The target is an archaeal thioredoxin: MSSELEEIRQKKMQELIKTTSSTQSGGNGFPSAPVVVTDENFEETIKKYPNVVVDCWAPWCGPCRTLSPTIDAMAKDYTGKVVFTKLNTDENINVASKFRIMSIPTLLYFKNGSLVDKTVGALPRPMLESQLKKHLA

The starting nanobody, numbered sequentially rather than by an antibody scheme: QWQLVESGGGLVQAGGSLRLSCTASGFTVSRTHNGWYRQTAGNEREWVAFIETSGRTRYADSVKGRFTISRDNAKNTVYLQMNSLKPEDTAVYYCAAAVEFEGYVTYYWGQGTPVTVSS

Co-folded model of the target and the binder:
């Protein structure tokens, strides 16, 4: 008799937990969209999360615009695992110079605040995921 | 050989003017996006101005209204006209060109030209 009421209550609690566990962009939660980084907040951002990808781009860069939808989709799909960020290299030359960014788009792969990989060009998503997954172990 | 050569730097009093030149060889500036950057002693390099292939220009807030970027395609040269100069404009000025390839864009840099603005 009371065991059915307990089961119903547990199911409702699990549904409530699912509804409240969704991730939203911005704030203190795990981002689900790319985060803007600058010379000022770069070091803080790459140290805040265990896995960070930095998309070095510029507004006038055609290949950068071609890659952007892929980065947006991966930021959403990797919520809770990888934070994707975007760095405008026209306005943030110090980060670009520090990592010797000679071409764009360039993805910088950070693990625990340290650079572990980079890729150059508007590569297809499977190739980007292959590089990223090398570092998620 | 692809290269950019800056010239026109020097010593100038505050309130004065200078015109920097950046001449390209091996490629044409009309097919590139061009920029000027500067680096003060002990500090990191900062963006100053940009001119797109379309001719659209953009400026850092610190130089708007005082500096003008332009391009002379016939001379294959990009200019930075610097007016109302301030001591804080003292820096080494670098010219850059961004050349598009399939799937990416590559930056080429000049060697820099020093500018000193005395108070």
């Amino acid at each position: 008799m009371s065991s059915e009421l307990e089961e119903i209550r547990q199911k409702k609690m699990q549904e409530l937990i699912k509804t409240t566990s969704s991730t939203q962009s911005g704030g203190n939660g795990f981002p689900s969209a790319p985060v803007v980084v600058t010379d000022e907040n770069f070091e803080e951002t790459i140290k805040k999360y265990p896995n960070v990808v930095v998309d070095c781009w510029a507004p006038w860069c055609g290949p950068c615009r071609t890659l952007s939808p892929t980065i947006d989709a991966m930021a959403k799909d990797y919520t809770g695992k990888v934070v994707f960020t975007k760095l405008n290299t026209d306005e943030n030359i110090n980060v670009a110079s520090k990592f010797r960014i000679m071409s764009i788009p360039t993805l910088l792969y950070f693990k625990n605040g340290s650079l572990v990989d980079k890729t150059v060009g508007a590569l297809p998503r499977p190739m980007l995921e292959s590089q990223l997954k090398k570092h998620l172990a | 050989q692809w290269q950019l050569v800056e010239s026109g730097g020097g010593l100038v009093q505050a309130g004065g003017s200078l015109r920097l030149s950046c001449t390209a060889s091996g490629f044409t500036v009309s097919r590139t996006h061009n920029g000027w950057y500067r680096q003060t002693a002990g500090n990191e390099r900062e963006w100053v101005a940009f001119i797109e292939t379309s001719g659209r220009t953009r400026y850092a807030d610190s130089v708007k209204g005082r500096f003008t970027i332009s391009r002379d395609n016939a001379k294959n040269t990009v200019y930075l006209q610097m007016n109302s100069l301030k001591p804080e404009d003292t820096a080494v000025y670098y010219c850059a060109a961004a050349v598009e390839f399939e799937g990416y864009v590559t930056y080429y840099w000049g060697q820099g030209t020093p500018v000193t603005v005395s108070s």

All structures and outcomes here come from computation, and none has been measured in an experiment.

Trial 1 mutates the binder from T to Y at position 106, and predicted affinity is essentially unchanged. In CDR3, T106 hydrogen bonds to target S103, whereas tyrosine only grazes target M102. The binder shifts, losing backbone hydrogen bonds to target A122 and I104 while gaining contacts with target D90 and P59, which may compensate. The starting design remains the incumbent.

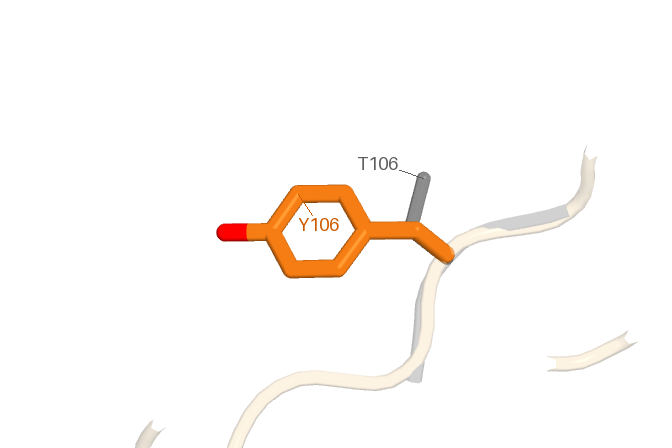
T to Y at position 106, with the old side chain gray and the new one orange; target residues, blue in other close-ups, are too distant to appear. The close-ups each come from a single predicted structure, whose polar contacts are dashed; the discussion ignores those that don't recur across predictions.

Trial 2 combines G to T at position 103 with T to Q at position 106, and predicted affinity increases. Binder T103 keeps the backbone hydrogen bond to target A122. Q106 still hydrogen bonds to target S103 and also bonds to the backbone of target M102, plausibly thanks to its longer reach. Binder V105 also gains packing against target I104. Both mutations carry forward.

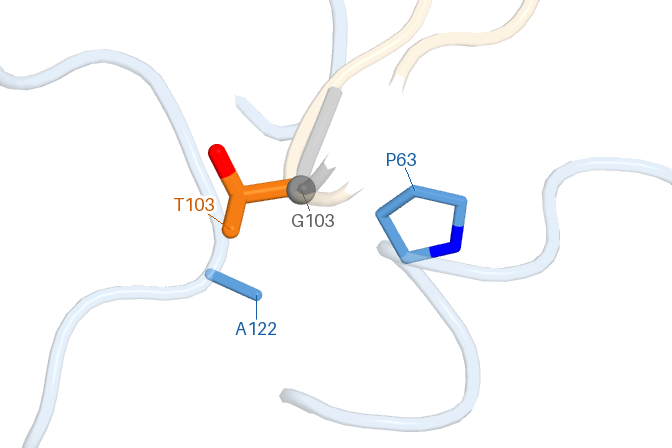
G to T at position 103, beside target P63 and A122.

Trial 3 makes H to F at position 33, R to K at position 56 and E to G at position 102, which together are predicted to improve binding. In CDR1, F33 lies against target W60 as histidine did, and its less polar ring may suit the indole better. CDR2 position 56 gives up a salt bridge to target E6, while position 102 still only brushes target P63. Binder F50 trades target W60 for D90, and binder W47 and T103 pick up target I93 and G121, respectively. No single mutation can take the credit, and all three join the incumbent.

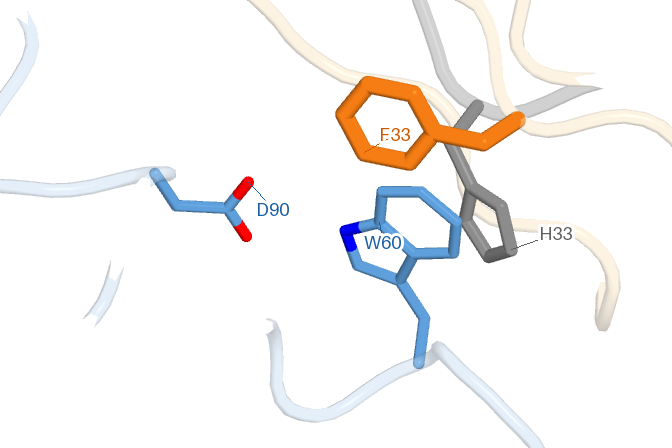
H to F at position 33, with target W60 and D90.

Trial 4 tries F to Y at position 33, A to S at position 98 and Y to W at position 104. Predicted affinity decreases sharply. In the incumbent, F33 and A98 rest against target W60, and Y104 against target V120. The variant cannot be placed reliably, so there are no new contacts to show whether added polarity or added bulk is responsible.

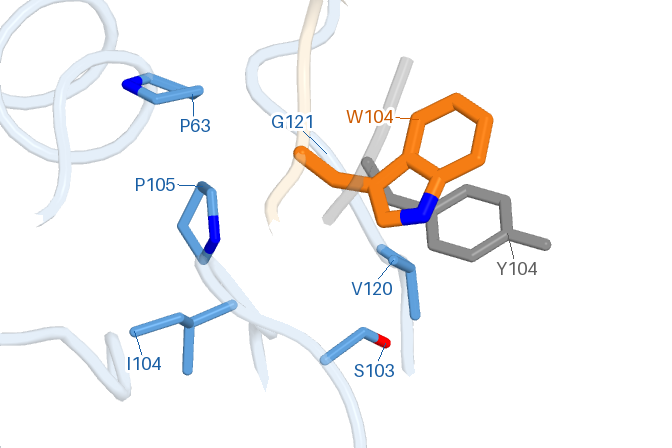
Y to W at position 104, near target V120, G121 and P105.

Trial 5, R to Y at position 58, gives a much poorer predicted binder. CDR2 residue R58 forms salt bridges with the target's acidic D90 and E91, which neutral tyrosine cannot do. Losing that charge pairing is a likely cause, although the variant has no dependable pose to inspect.

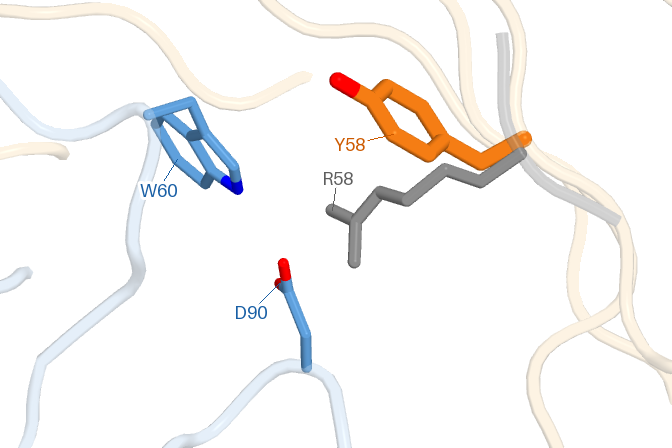
R to Y at position 58, overlaid on the incumbent's pose near target W60 and D90.

Trial 6, T to L at position 57, is predicted to strengthen binding. Neither side chain at this CDR2 position makes lasting contact with the target, but nearby binder T53 gains a hydrogen bond to the backbone of target W60. Leucine may act indirectly by changing how the loop sits. This variant becomes the incumbent.

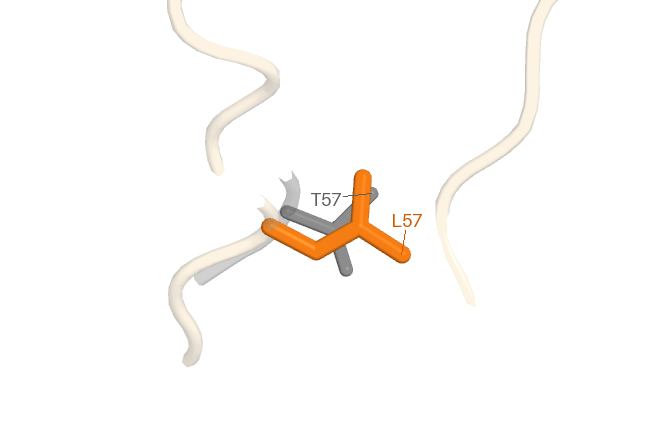
T to L at position 57, with no target residue near enough to draw.

Trial 7 pairs G to A at position 102 with Y to K at position 107 and is predicted to impair binding severely. Position 102 remains at the fringe of target P63. Binder Y107 lies across target W60, M102 and I104. Lysine keeps the W60 contact and the backbone bond to M102, and adds a salt bridge to target D90, but gives up the packing on M102 and I104. The new charge pair may be a poor trade for the ring's hydrophobic coverage, and neither mutation is kept.

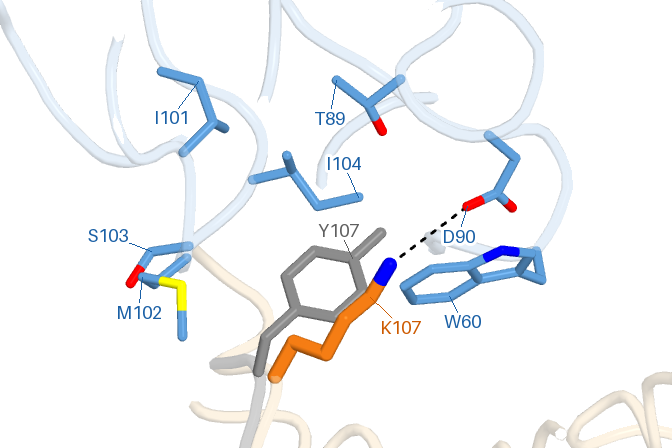
Y to K at position 107, among target W60, D90, M102 and I104.

Trial 8 reverts T to G at position 103, and predicted affinity decreases. The backbone bond to target A122 survives, but packing against target G121 and A122 disappears, as does binder W47's contact with target I93. This isolates a benefit of threonine in the incumbent, probably from covering that target loop or being less flexible than glycine. T103 stays.

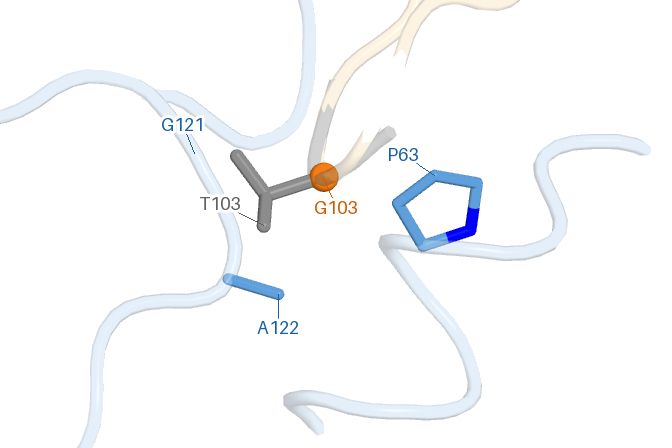
T to G at position 103, next to target P63, G121 and A122.

Trial 9 brings F to Y at position 33, T to R at position 53 and G to P at position 102, a set computed to be highly unfavorable. Binder Y33 retains contact with target W60 and hydrogen bonds to its backbone, while R53 loses the bond that threonine made there and finds no stable partner. Binder P102 hardly engages target P63, though proline could constrain CDR3. The three effects cannot be separated.

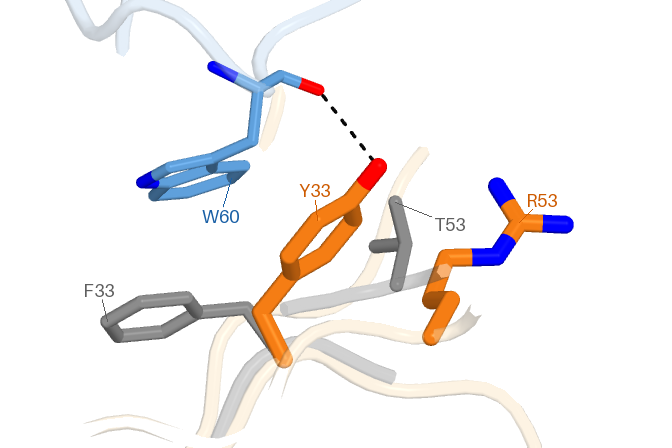
F to Y at position 33 and T to R at position 53, around target W60.

Trial 10 combines F to Y at position 33, T to H at position 103 and V to Y at position 105. The result is a far poorer predicted binder. Y33 still meets target W60, and the CDR3 backbone bonds hold. However, binder H103 lacks the packing on target G121, and Y105 lacks that on target I104. Compact, branched side chains may fit here better than rings, though Y33 could also contribute.

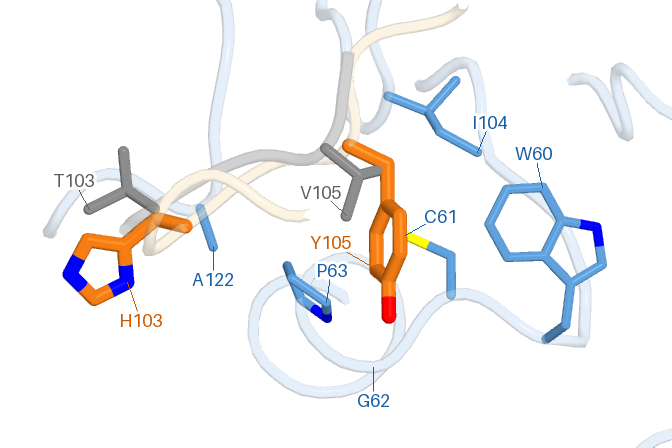
V to Y at position 105 and T to H at position 103, with target W60, C61, P63, I104 and A122.

Trial 11, F to M at position 33, is predicted to weaken binding greatly. Methionine still touches target W60, but binder T53 loses its hydrogen bond and R58 its packing against target D90. This lone mutation shows that touching W60 is not enough. A rigid, flat ring may both match the indole and help position CDR2.

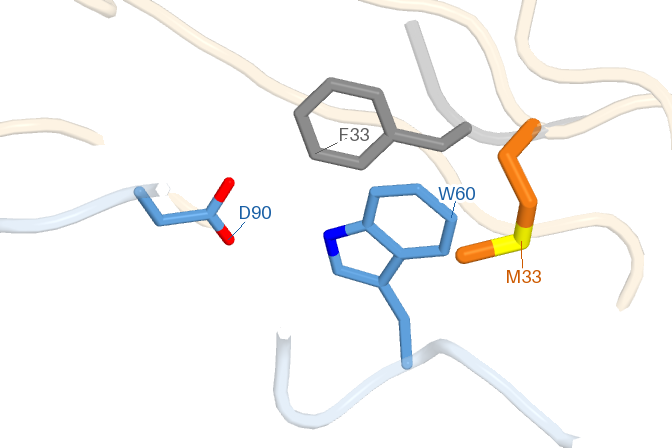
F to M at position 33, beside target W60 and D90.

Trial 12 makes F to G at position 50 and T to R at position 103, and predicted affinity falls steeply. Binder R103 retains threonine's contacts and extends to target P124. Glycine removes the CDR2 ring that rested against target D90, and the binder also loses T53's hydrogen bond and R58's packing. A gap left at position 50 is a plausible cause, though this pair does not isolate it.

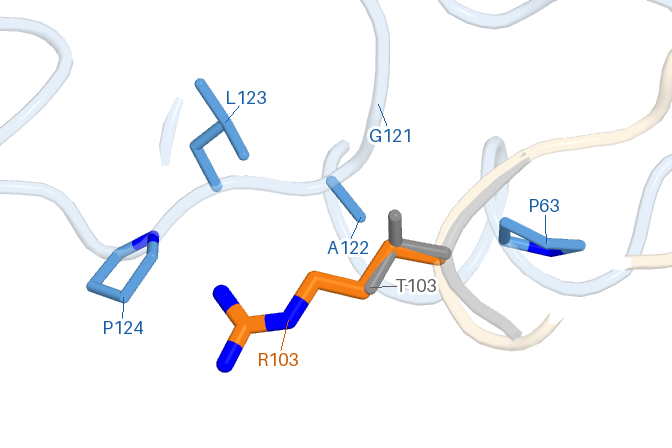
T to R at position 103, alongside target G121, A122 and P124.

Trial 13, F to V at position 33, is computed to be strongly unfavorable. Valine maintains contact with target W60, yet the hydrogen bonds from binder T53 to W60 and from binder Q106 to target S103 vanish. As with methionine, hydrophobicity alone seems unable to replace the phenyl ring's size and shape.

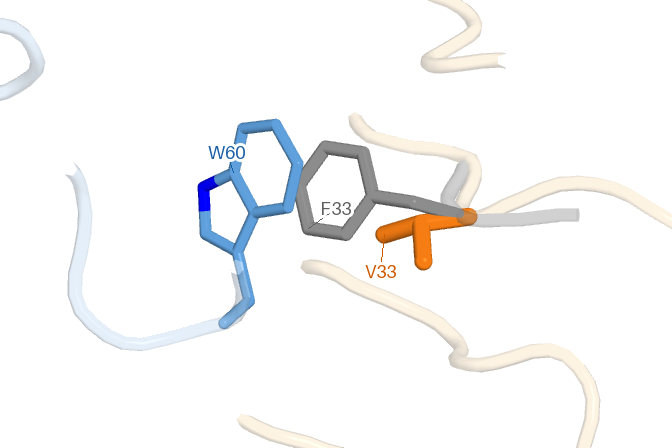
F to V at position 33, with target W60.

Trial 14 introduces F to L at position 33, Y to L at position 104 and Q to R at position 106. Predicted affinity decreases by a wide margin. The leucines still meet target W60 and V120, respectively, but R106 only skims target M102 and S103, where glutamine made hydrogen bonds. The lost bonds, the lost aromatic surfaces or both could be responsible.

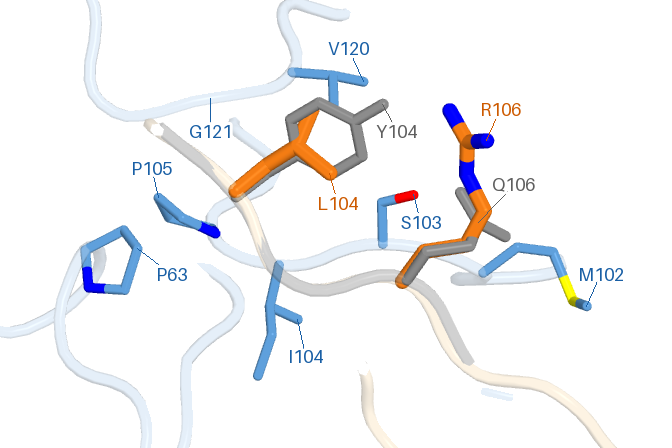
Y to L at position 104 and Q to R at position 106, near target M102, S103 and V120.

Trial 15, T to V at position 53 with Y to P at position 107, is predicted to impair binding heavily. No reliable pose emerges, so any explanation rests on the old contacts. Valine lacks threonine's hydroxyl for bonding to the backbone of target W60. Proline has neither tyrosine's aromatic ring nor a backbone NH, which could disrupt the pairing with target M102.

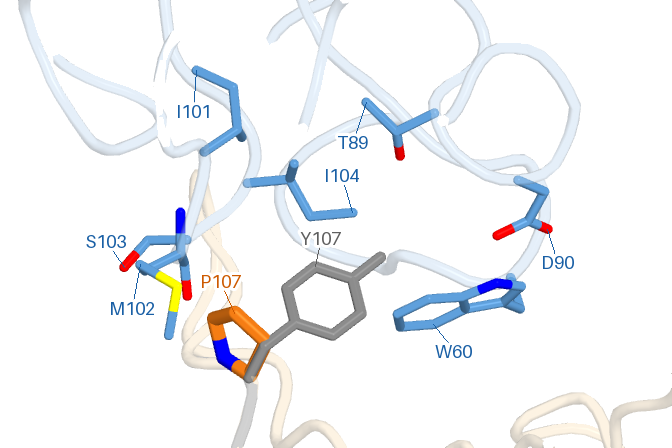
Y to P at position 107, overlaid on the incumbent's pose near target W60, M102 and I104.

Trial 16, F to Y at position 50, yields a much poorer predicted binder. The ring now contacts target W60 instead of D90, while binder R58 loses its packing on D90 and binder W47 leaves target I93. The only addition is a hydroxyl, suggesting little tolerance for extra length or polarity at the ring's tip.

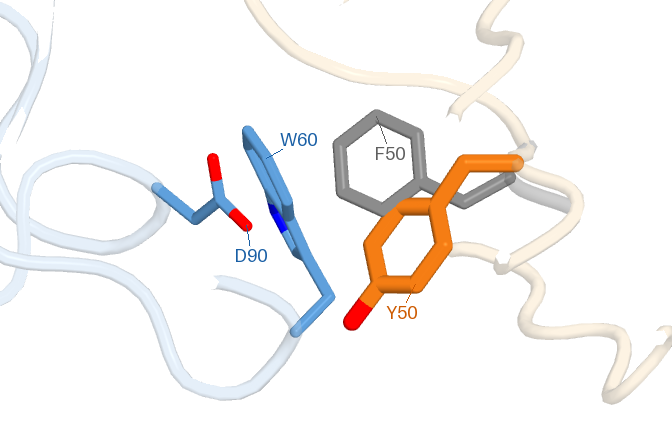
F to Y at position 50, with target W60 and D90.

Trial 17 combines R to A at position 58, T to L at position 103 and Y to F at position 104, and is predicted to weaken binding markedly. Alanine forfeits the salt bridges to target D90 and E91. Binder L103 keeps the backbone bond to target A122 but loses threonine's packing, while F104 still meets target V120. The losses at positions 58 and 103 echo trials 5 and 8, so both may contribute.

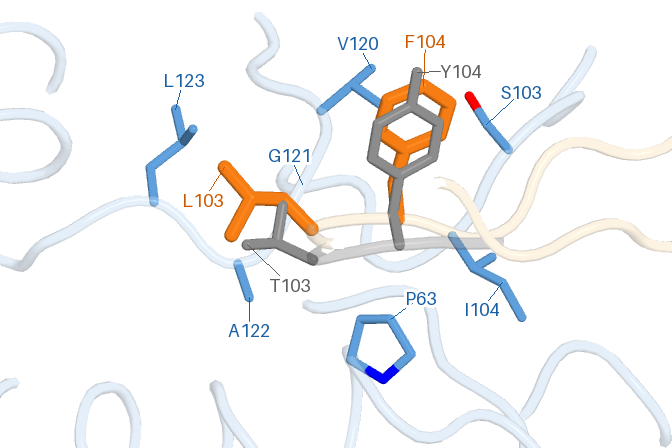
Y to F at position 104 and T to L at position 103, by target V120, G121 and A122.

The best design overall is the incumbent from trial 6, a far better predicted binder than the start. It carries F33, K56, L57, G102, T103 and Q106: QWQLVESGGGLVQAGGSLRLSCTASGFTVSRTFNGWYRQTAGNEREWVAFIETSGKLRYADSVKGRFTISRDNAKNTVYLQMNSLKPEDTAVYYCAAAVEFGTYVQYYWGQGTPVTVSS

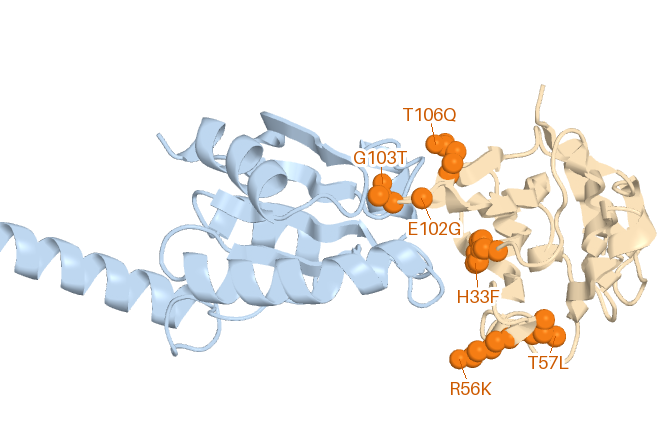
The final complex, with the target pale blue, the binder pale orange and side chains that differ from the start shown as orange spheres.

Against this target, the predictions favor a binder that surrounds target W60 with largely nonpolar side chains, here F33, A98, V105 and Y107. Phenylalanine is preferred at position 33: methionine and valine are each very costly, and every combination containing tyrosine or leucine there fares poorly. Beside target D90 and E91, the predictions favor a positive R58 and an unsubstituted ring at F50. Binder L57 appears to help indirectly, perhaps through T53's hydrogen bond.

In CDR3, the favored arrangement pairs the backbones of binder positions 103, 105 and 107 with target A122, I104 and M102, respectively. Side chains matter too, since several poorer variants keep those bonds. Threonine beats glycine at position 103, while the case for compact V105, hydrogen-bonding Q106 and aromatic Y107 rests on combined mutations.

The predictions argue against removing the charge at position 58, altering the rings at positions 33 and 50, or giving up established packing for a new salt bridge. An added contact is worth pursuing only if the fit around it survives.